# Minibinder designs against an ArsR family transcriptional regulator from Subtercola

Target sequence: MAWSVVMAWHLDLHGPDSAYSGLGVSFSRLEILRIVLARTEVSSSTVMAEMGMTRNGVTRHLEALRNAGLISERRTTHPRGSGPITYWRADRGDVWDAVDELGQYLLGPR

Starting binder: SEEEEEEEEEEEDEEDLKKIIVAIATLIVALAYIKNPDATPKEGEKKVKEMQKMAEELSPEELFEVLEEEYKDDPEVQKLIKRYRDDYEEAAAS

Predicted structure:
């Protein structure tokens, strides 16, 4: 209780989204994270197809997950003039660390 | 009045703690979902919502007991629950 007033939900005071924004506020976003974790790398187009979502919808979730530190991107060169391709990947250890760190932040002494 | 201000501050602190505890429960259940290859999205979403409701209704102590029982067969989730419970108890004691 000592620090909970300042460190409550929706921690705007600390800048970009926390792990909670990637795991706790949207089940579609959680499912996207699960898809990325299940693979070595996955393109935005593959996520669109598996989720049945628009490009803007998928991009919003992927960027939120990246901002929360749960996934990372790798851009490739332009194959055959198709434009840039972004691949997404996640590491199980990074996800667990982010959740663990958030819990220590929310519950830890201040 | 002074009495009203003190009651409002205590209500805000309790509400903030409740939000933190609901967030903790949500994180645990979400993490357990994404590591479970057999779970379906329908089952996963239902479980997250059910746990969030329980977290709003239960005391933190009762909630941690529910989480420990729910995930008793998952050592990795158990470690996380135990760490959060320890952190909560330390903060509550200070």
């Amino acid at each position: 209780m000592a620090w909970s007033v300042v460190m409550a939900w929706h921690l705007d005071l600390h800048g970009p989204d926390s792990a909670y924004s990637g795991l706790g506020v949207s089940f579609s976003r959680l499912e996207i994270l699960r898809i990325v974790l299940a693979r070595t790398e996955v393109s935005s187009s593959t996520v669109m197809a598996e989720m049945g979502m628009t490009r803007n919808g998928v991009t919003r979730h992927l960027e939120a997950l990246r901002n929360a530190g749960l996934i990372s991107e790798r851009r490739t060169t332009h194959p055959r003039g198709s434009g840039p391709i972004t691949y997404w990947r996640a590491d199980r250890g990074d996800v667990w660390d982010a959740v663990d760190e958030l819990g220590q932040y929310l519950l830890g002494p201040r | 009045s002074e009495e009203e201000e003190e009651e409002e501050e205590e209500e805000e602190d309790e509400e903030d703690l409740k939000k933190i505890i609901v967030a903790i429960a949500t994180l645990i259940v979400a993490l357990a979902y994404i590591k479970n290859p057999d779970a379906t999205p329908k089952e996963g979403e239902k479980k997250v919502k059910e746990m969030q409701k329980m977290a709003e209704e239960l005391s933190p102590e009762e909630l941690f007991e529910v989480l420990e029982e729910e995930y008793k067969d998952d050592p990795e989730v158990q470690k996380l629950i135990k760490r959060y419970r320890d952190d909560y108890e330390e903060a509550a004691a200070s």

All structures and binding effects described here are inferred by computation, and none has been observed in an experiment.

## Design 1: L27D/A39L/G44M

The starting binder serves as the working design, meaning the best so far. Its L27, in helix 1, packs against target Y20, L23 and L102. Loop residue A39 has a backbone hydrogen bond with target R34, and G44 in helix 2 grazes target F27.

For this mutant, predicted target binding is greatly diminished, and no reliable binding arrangement emerges. Burying a charged aspartate among nonpolar side chains is a likely cause, though the other mutations may contribute.

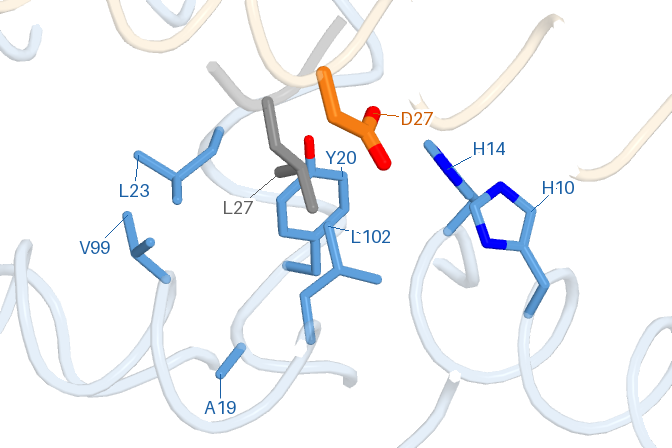
L27D near target Y20, L23 and L102, with the old side chain gray, the new one orange and target residues blue. Each close-up shows one of several predicted models, with close polar atoms joined by dashes; the description keeps to bonds found in a majority of the models.

## Design 2: D13I/Y33R/D87N

In binder helix 1, D13 has no lasting target contact, while Y33 lies against target F27, L30 and R34 and hydrogen-bonds to E31 and R34. Binder D87, in helix 4, touches target L107.

This binder is predicted to bind much more weakly than the working design, and its placement is uncertain. Arginine at 33 removes the aromatic ring and could put a positive charge beside target R34, making it the main suspect.

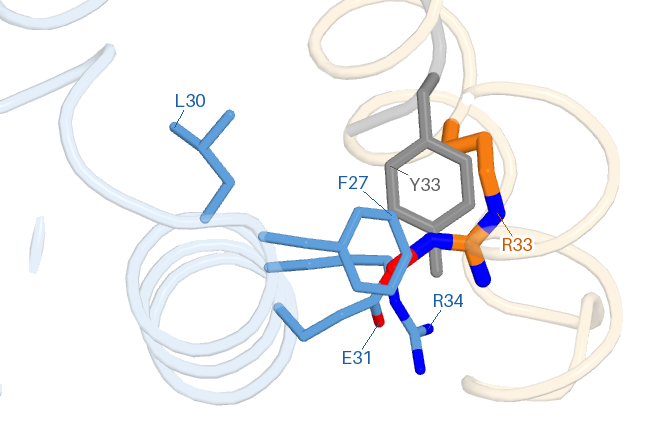
Y33R with target F27, L30, E31 and R34.

## Design 3: P37W/G44L/Y84Q

Binder loop residue P37 only brushes target R34, as G44 does target F27. Binder Y84, in helix 4, hydrogen-bonds to the backbone of target V99 and packs against G103 and L107.

Predicted affinity after these mutations is sharply reduced, with no dependable model of the complex. Glutamine probably cannot replace tyrosine's reach and flat surface, and the larger residues at 37 and 44 may strain the fold.

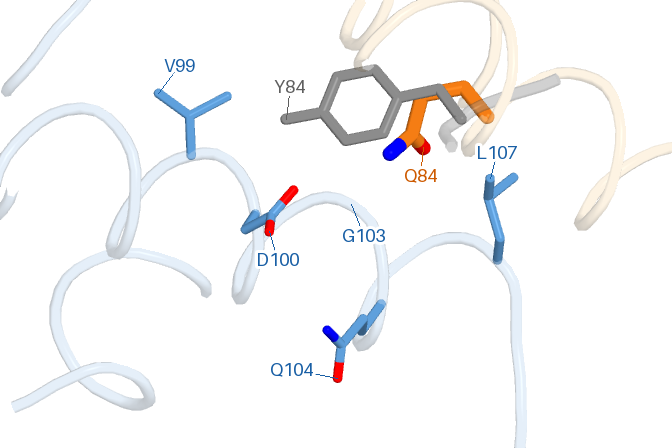
Y84Q with target V99, G103 and L107.

## Design 4: K19R/I24L/L27I

These positions all lie in binder helix 1. K19 rests on target W9, I24 on target L107, and L27 on target Y20, L23 and L102.

The K19R/I24L/L27I form is predicted to grip the target more tightly and becomes the working design. Binder L24 reaches target L102 and G103 as well as L107, and I27 adds target V99 to its neighbours. R19 only skims target L13. Binder Y84 and D87 leave target L107, with D87 moving to G103 and Q104 and hydrogen-bonding to the Q104 backbone. Leucine and isoleucine differ only in branching, so a better fit to the nonpolar surface is plausible, though no mutation can be credited alone.

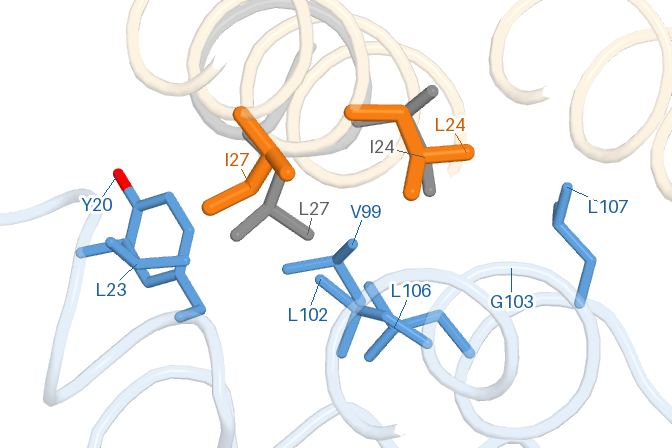
L27I and I24L with target Y20, L23, V99, L102, G103 and L107.

## Design 5: L31F/I34L/A91Y

In binder helix 1, L31 contacts target W96 and V99, and I34 contacts target L30 and R34. A91, in helix 4, touches target L107.

Predicted target binding is roughly preserved in this mutant, and the working design stays. Binder F31 adds target V95, L34 adds target L33 and L37, and Y91 remains on target L107. The broader contact brings no clear benefit, perhaps because gains and costs cancel.

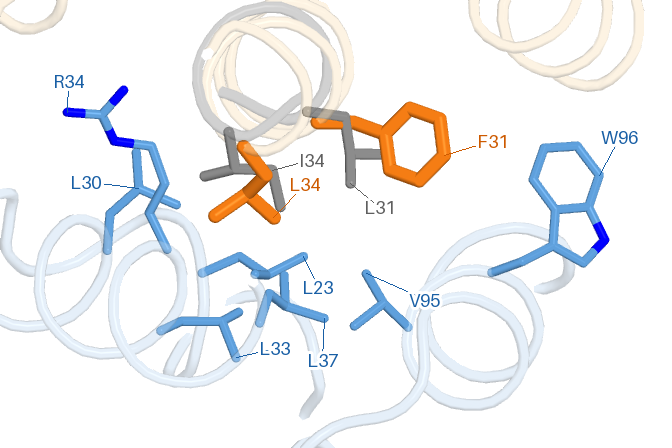
I34L and L31F with target L30, L33, R34, L37, V95 and W96.

## Design 6: A30I/Y33A/A39W

Binder A30, in helix 1, sits against target L30. Y33 spans target F27, L30 and R34 and hydrogen-bonds to E31 and R34, while the A39 backbone also bonds to target R34.

This binder is expected to bind far more weakly than the working design, and it cannot be placed with confidence. Alanine at 33 offers neither ring nor hydroxyl, and the bulk added at 30 and 39 may cause crowding.

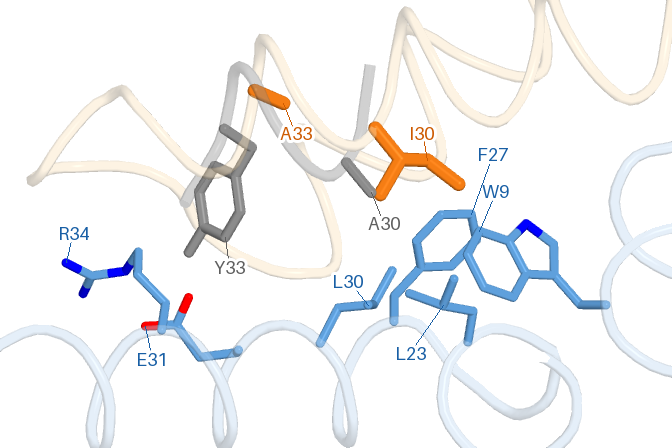
Y33A and A30I with target F27, L30, E31 and R34.

## Design 7: L17M/A23L/E45I

In binder helix 1, L17 touches target W9 and A23 touches target Y20. E45, in helix 2, leans on target F27.

Computed affinity after these mutations is strongly reduced, and the binding arrangement is unresolved. One possibility is that leucine at 23 needs more room than target Y20 leaves, holding the helix away.

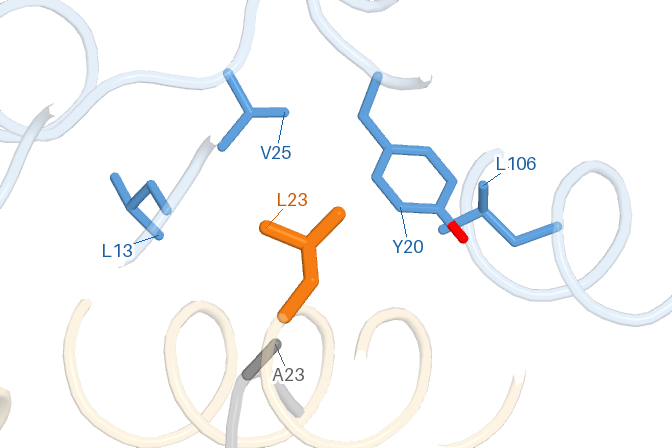
A23L with target L13, Y20, V25 and L106.

## Design 8: Y33L/I34M/D87E

Binder Y33 packs and hydrogen-bonds across target F27, L30, E31 and R34, beside I34 on target L30 and R34. Binder D87 meets target G103 and Q104, bonding to the Q104 backbone.

This form is predicted to grip the target far less tightly, with no trustworthy placement. Leucine at 33 is hydrophobic but has no ring or hydroxyl. Arginine, alanine and leucine there all accompany large predicted losses, which suggests that tyrosine matters, although each comes with other mutations.

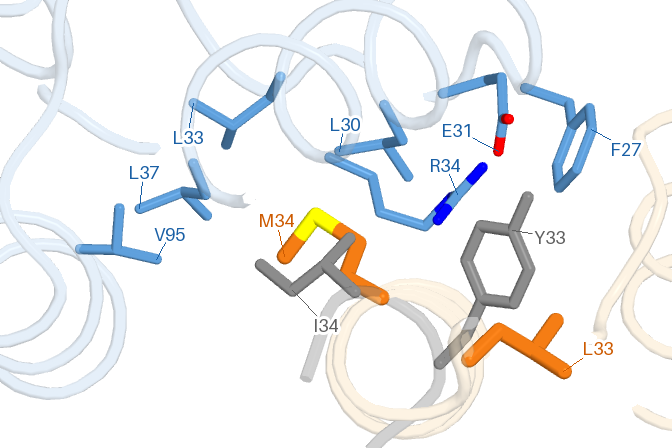
I34M and Y33L with target F27, L30, E31, R34 and L37.

## Design 9: E12R/L31F/R83H

Binder E12, in helix 1, has no persistent target contact, and L31 packs against target W96 and V99. R83, in helix 4, forms a salt bridge with target D100.

For this mutant, modelled target binding is greatly diminished. Binder R12 stays clear of the target, and F31 trades target V99 for V95. H83 hydrogen-bonds to target D100, but the salt bridge is gone. Since design 5 tolerates F31, the shorter, mostly neutral histidine or the charge reversal at 12 is the likelier cause.

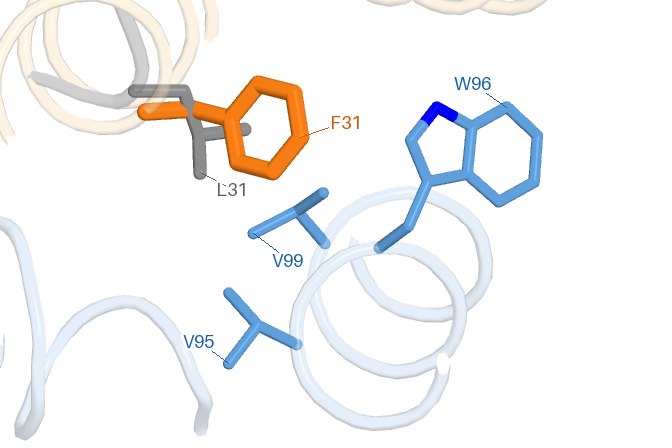
L31F with target V95, W96 and V99.

## Design 10: E76F/D87G/Y88L

Along binder helix 4, E76 forms a salt bridge with target R92 and touches W96. D87 contacts target G103 and Q104, and Y88 grazes target L107.

This binder is predicted to bind much more weakly than the working design, and no convincing complex forms in the model. Phenylalanine cannot pair with arginine's charge, while glycine at 87 removes a hydrogen-bonding side chain and may loosen the helix.

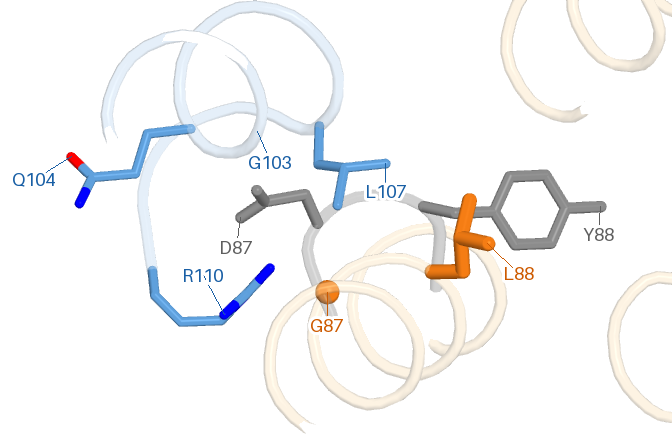
D87G and Y88L with target G103, Q104 and L107.

## Design 11: E9W/E12L/N36E

Binder E9 and E12, in helix 1, make no regular contact with the target. Loop residue N36 has a backbone hydrogen bond with target R34.

Predicted affinity after these mutations is heavily reduced, and the binder's position is uncertain. The known contacts offer little explanation. Asparagine may help shape the loop, or the new hydrophobic surface may favor competing arrangements.

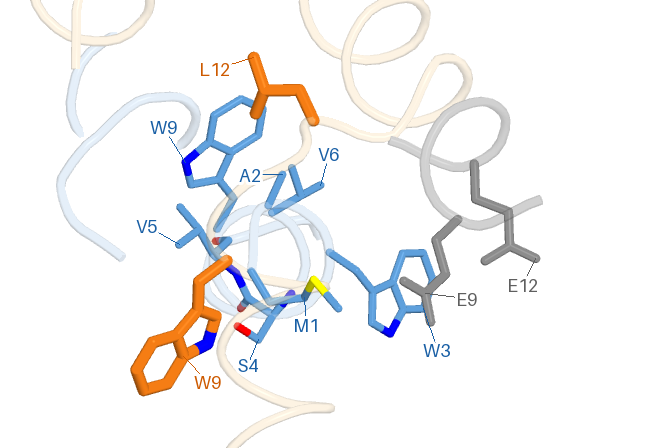
E9W and E12L laid onto the working design's pose, near target W3, V5, V6 and W9.

## Design 12: L24K/I34L/E76K

Binder L24 nestles against target L102, G103 and L107, and I34 against target L30 and R34. Binder E76 pairs with target R92 and touches W96.

This form is predicted to hold the target much less tightly, without a reliable placement. Design 5 tolerates L34, so the lysines are more suspect: K24 would bring charge into a nonpolar patch, and K76 would repel target R92.

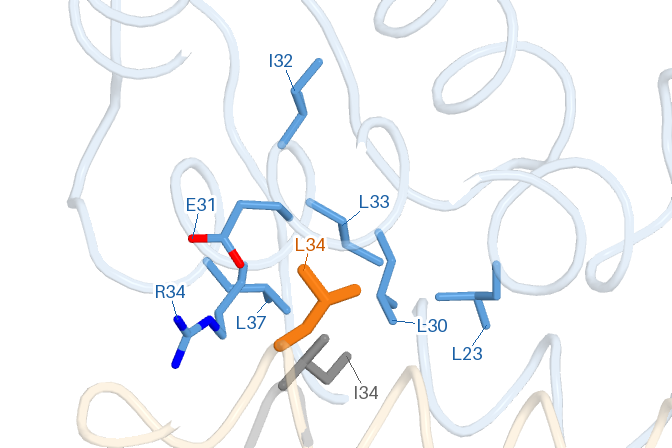
I34L laid onto the working design's pose, with target L30, L33, R34 and L37.

## Design 13: E9L/I27L/E65D

Binder I27 packs against target Y20, L23, V99 and L102. Neither E9 nor E65, in helix 3, steadily touches the target.

Predicted target binding is diminished for this mutant. Binder L9 and D65 remain out of contact, L27 retains only target L23, and D87 loses its hydrogen bond to the target Q104 backbone. Together with design 4, this suggests that isoleucine fits position 27 better, though the other mutations could act indirectly.

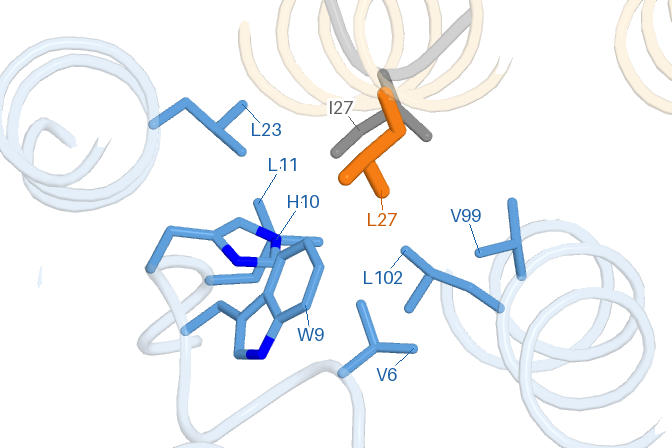
I27L with target L23, V99 and L102.

## Design 14: E10G/L31F/A91Y

Binder E10, in helix 1, has no lasting target contact. L31 lies against target W96 and V99, and A91 against target L107.

This binder is predicted to bind more strongly than the working design and replaces it. F31 covers target V95, W96 and V99, a nonpolar patch that plausibly suits a broad ring. Y91 stays on target L107, and G10 remains out of contact. Binder P41, K79 and Y84 pick up target E31, W96 and L102 respectively, while E76 leaves W96.

Design 5 shares L31F/A91Y and shows no clear predicted gain. The difference therefore lies in keeping I34, introducing G10, or both.

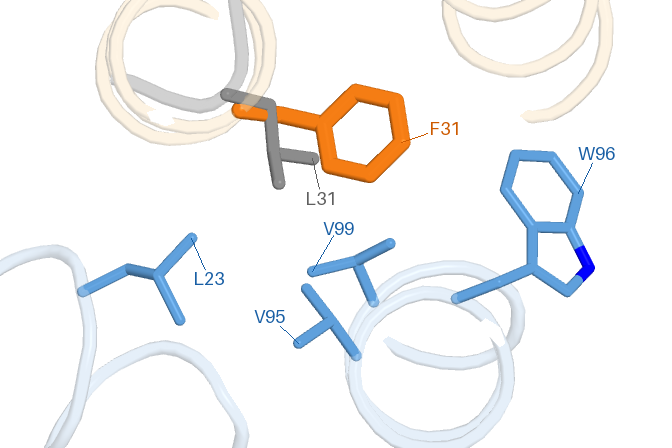
L31F with target V95, W96 and V99.

## Design 15: V22G/R83K/S94Q

Binder V22, in helix 1, touches target V6. R83 forms a salt bridge with target D100 and hydrogen-bonds to its backbone, while terminal S94 has no steady partner.

Modelled affinity after these mutations is reduced. Neither G22 nor Q94 maintains a target contact, and K83 keeps the backbone bond but loses the salt bridge. Lysine's shorter reach, the lost valine packing and glycine's tendency to weaken helices could all contribute.

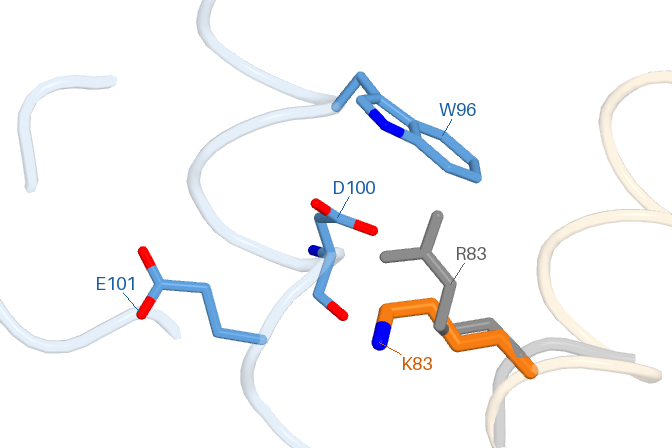
R83K with target W96, D100 and E101.

## Design 16: A30I/I34L/Y84F

Binder A30 contacts target L23 and L30, and I34 now contacts target L30, L33, R34 and L37. Y84 packs against target V99, L102 and G103 and hydrogen-bonds to the V99 backbone.

This form is predicted to grip the target less tightly. The binder shifts, with both I30 and L34 meeting target W9, while F84 keeps only target G103. Removing the hydroxyl probably costs an anchor, and extra bulk at 30 may displace helix 1.

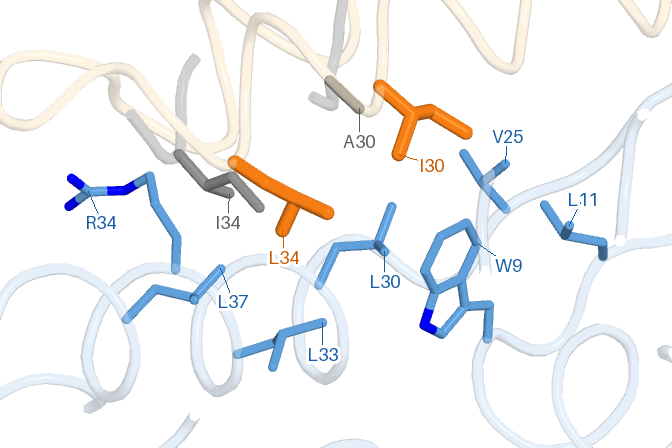
I34L and A30I with target W9, L30, L33, R34 and L37.

## Design 17: I34L/K35M/R83K

Binder I34 lies among target L30, L33, R34 and L37. Neighbouring K35 touches the like-charged target R92, and R83 binds both the side chain and backbone of target D100.

For this mutant, computed target binding is diminished. Binder L34 adds target W9, and M35 packs against target R92 and V95 without the repulsion. K83 keeps the salt bridge this time but loses the backbone bond. The binder shifts, taking L24 off target L102 and G103 and I27 off target Y20, which may outweigh the relief at 35.

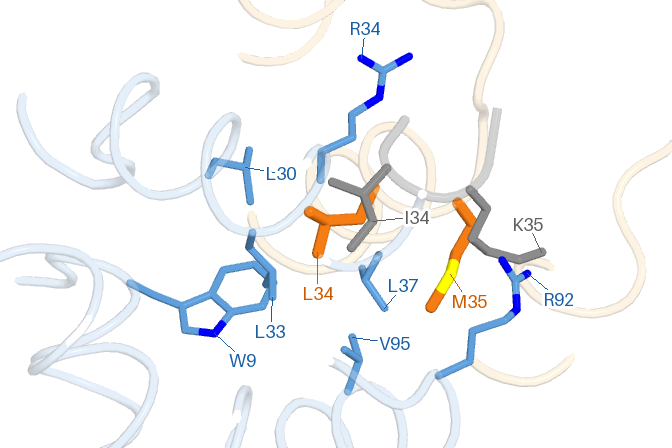
I34L and K35M with target W9, L30, L33, R34, R92 and V95.

## Design 18: E15K/I20V/P37Y

In binder helix 1, E15 has no consistent target contact, while I20 rests on target L106 and L107. P37 brushes target R34.

This binder is predicted to bind about as strongly as the working design, which is retained. K15 stays clear of the target, V20 keeps both leucines, and Y37 lies against target R34 and A38. Binder A30 loses target L23 and F31 loses target V99, possibly offsetting the added loop contact.

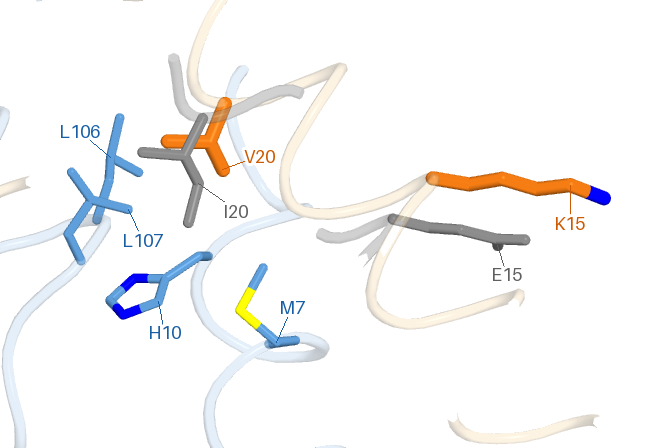
I20V and E15K with target M7, H10, L106 and L107.

## Design 19: D13E/L80M/Y88F

Binder D13 has no stable target partner. In helix 4, L80 packs against target W96 and V99, and Y88 skims target L107.

Predicted affinity after these mutations is greatly reduced. Binder E13 remains out of contact, M80 keeps the same partners, and F88 settles on target L107. The binder shifts, however: L24 and Y84 both lose target L102, and L24 also leaves G103. Disturbed central packing may be responsible, but the local contacts do not explain so large a loss.

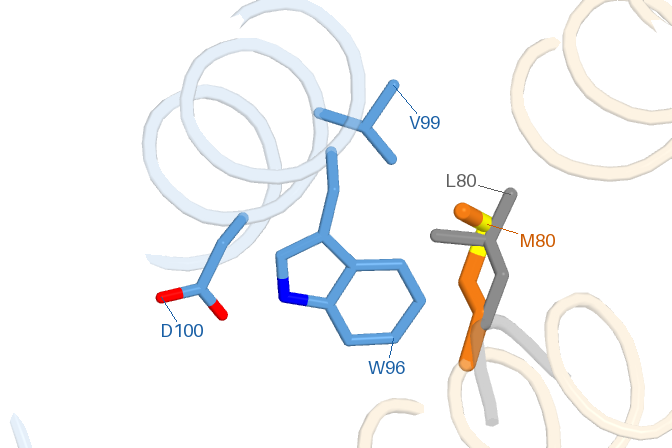
L80M with target W96, V99 and D100.

## The resulting binder

Design 14 is the best overall, carrying E10G/K19R/I24L/L27I/L31F/A91Y. It is predicted to bind far better than the starting binder, and its interface is modelled with confidence.

Final sequence: SEEEEEEEEGEEDEEDLKRIIVALATIIVAFAYIKNPDATPKEGEKKVKEMQKMAEELSPEELFEVLEEEYKDDPEVQKLIKRYRDDYEEYAAS

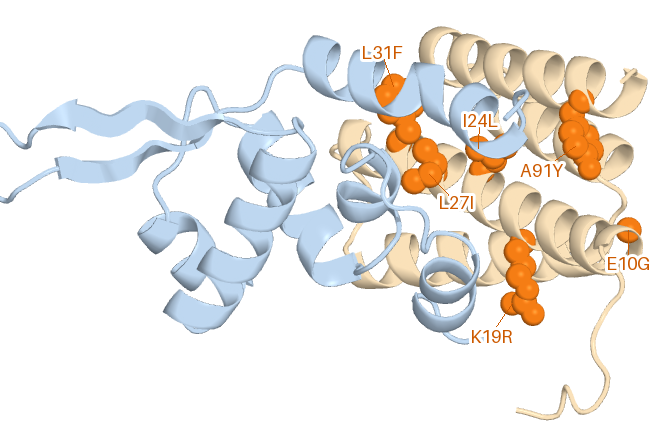
The final complex, with the target pale blue, the binder pale orange and side chains that differ from the start as orange spheres.

## What the target wants from a binder

Every design changes several residues, so preferences at single positions are inferences. The predictions favor a closely fitted nonpolar face on binder helix 1. I20 or V20 covers target L106 and L107, L24 meets L102 and G103, I27 sits among Y20, L23, V99 and L102, and F31 covers V95, W96 and V99. Small alanines at binder 23 and 30 appear to let this helix lie close.

Near the end of the helix, the predictions favor binder Y33, whose ring and hydroxyl suit the target surface formed by F27, L30, E31 and R34. Next to it they favor I34, beside backbone hydrogen bonds from binder N36 and A39 to target R34.

On binder helix 4, they favor an acid at 76 for target R92, leucine at 80 for W96 and V99, and arginine at 83 for D100. Binder Y84 and D87 supply hydrogen bonds to the target backbone at V99 and Q104, and Y91 is accommodated on target L107.

The predictions argue against charges at binder 24 or 27, bulk at 23 or 30, and replacing Y33, E76, R83 or Y84. Even conservative mutations are worth avoiding when they pull the binder off the patch around target L102.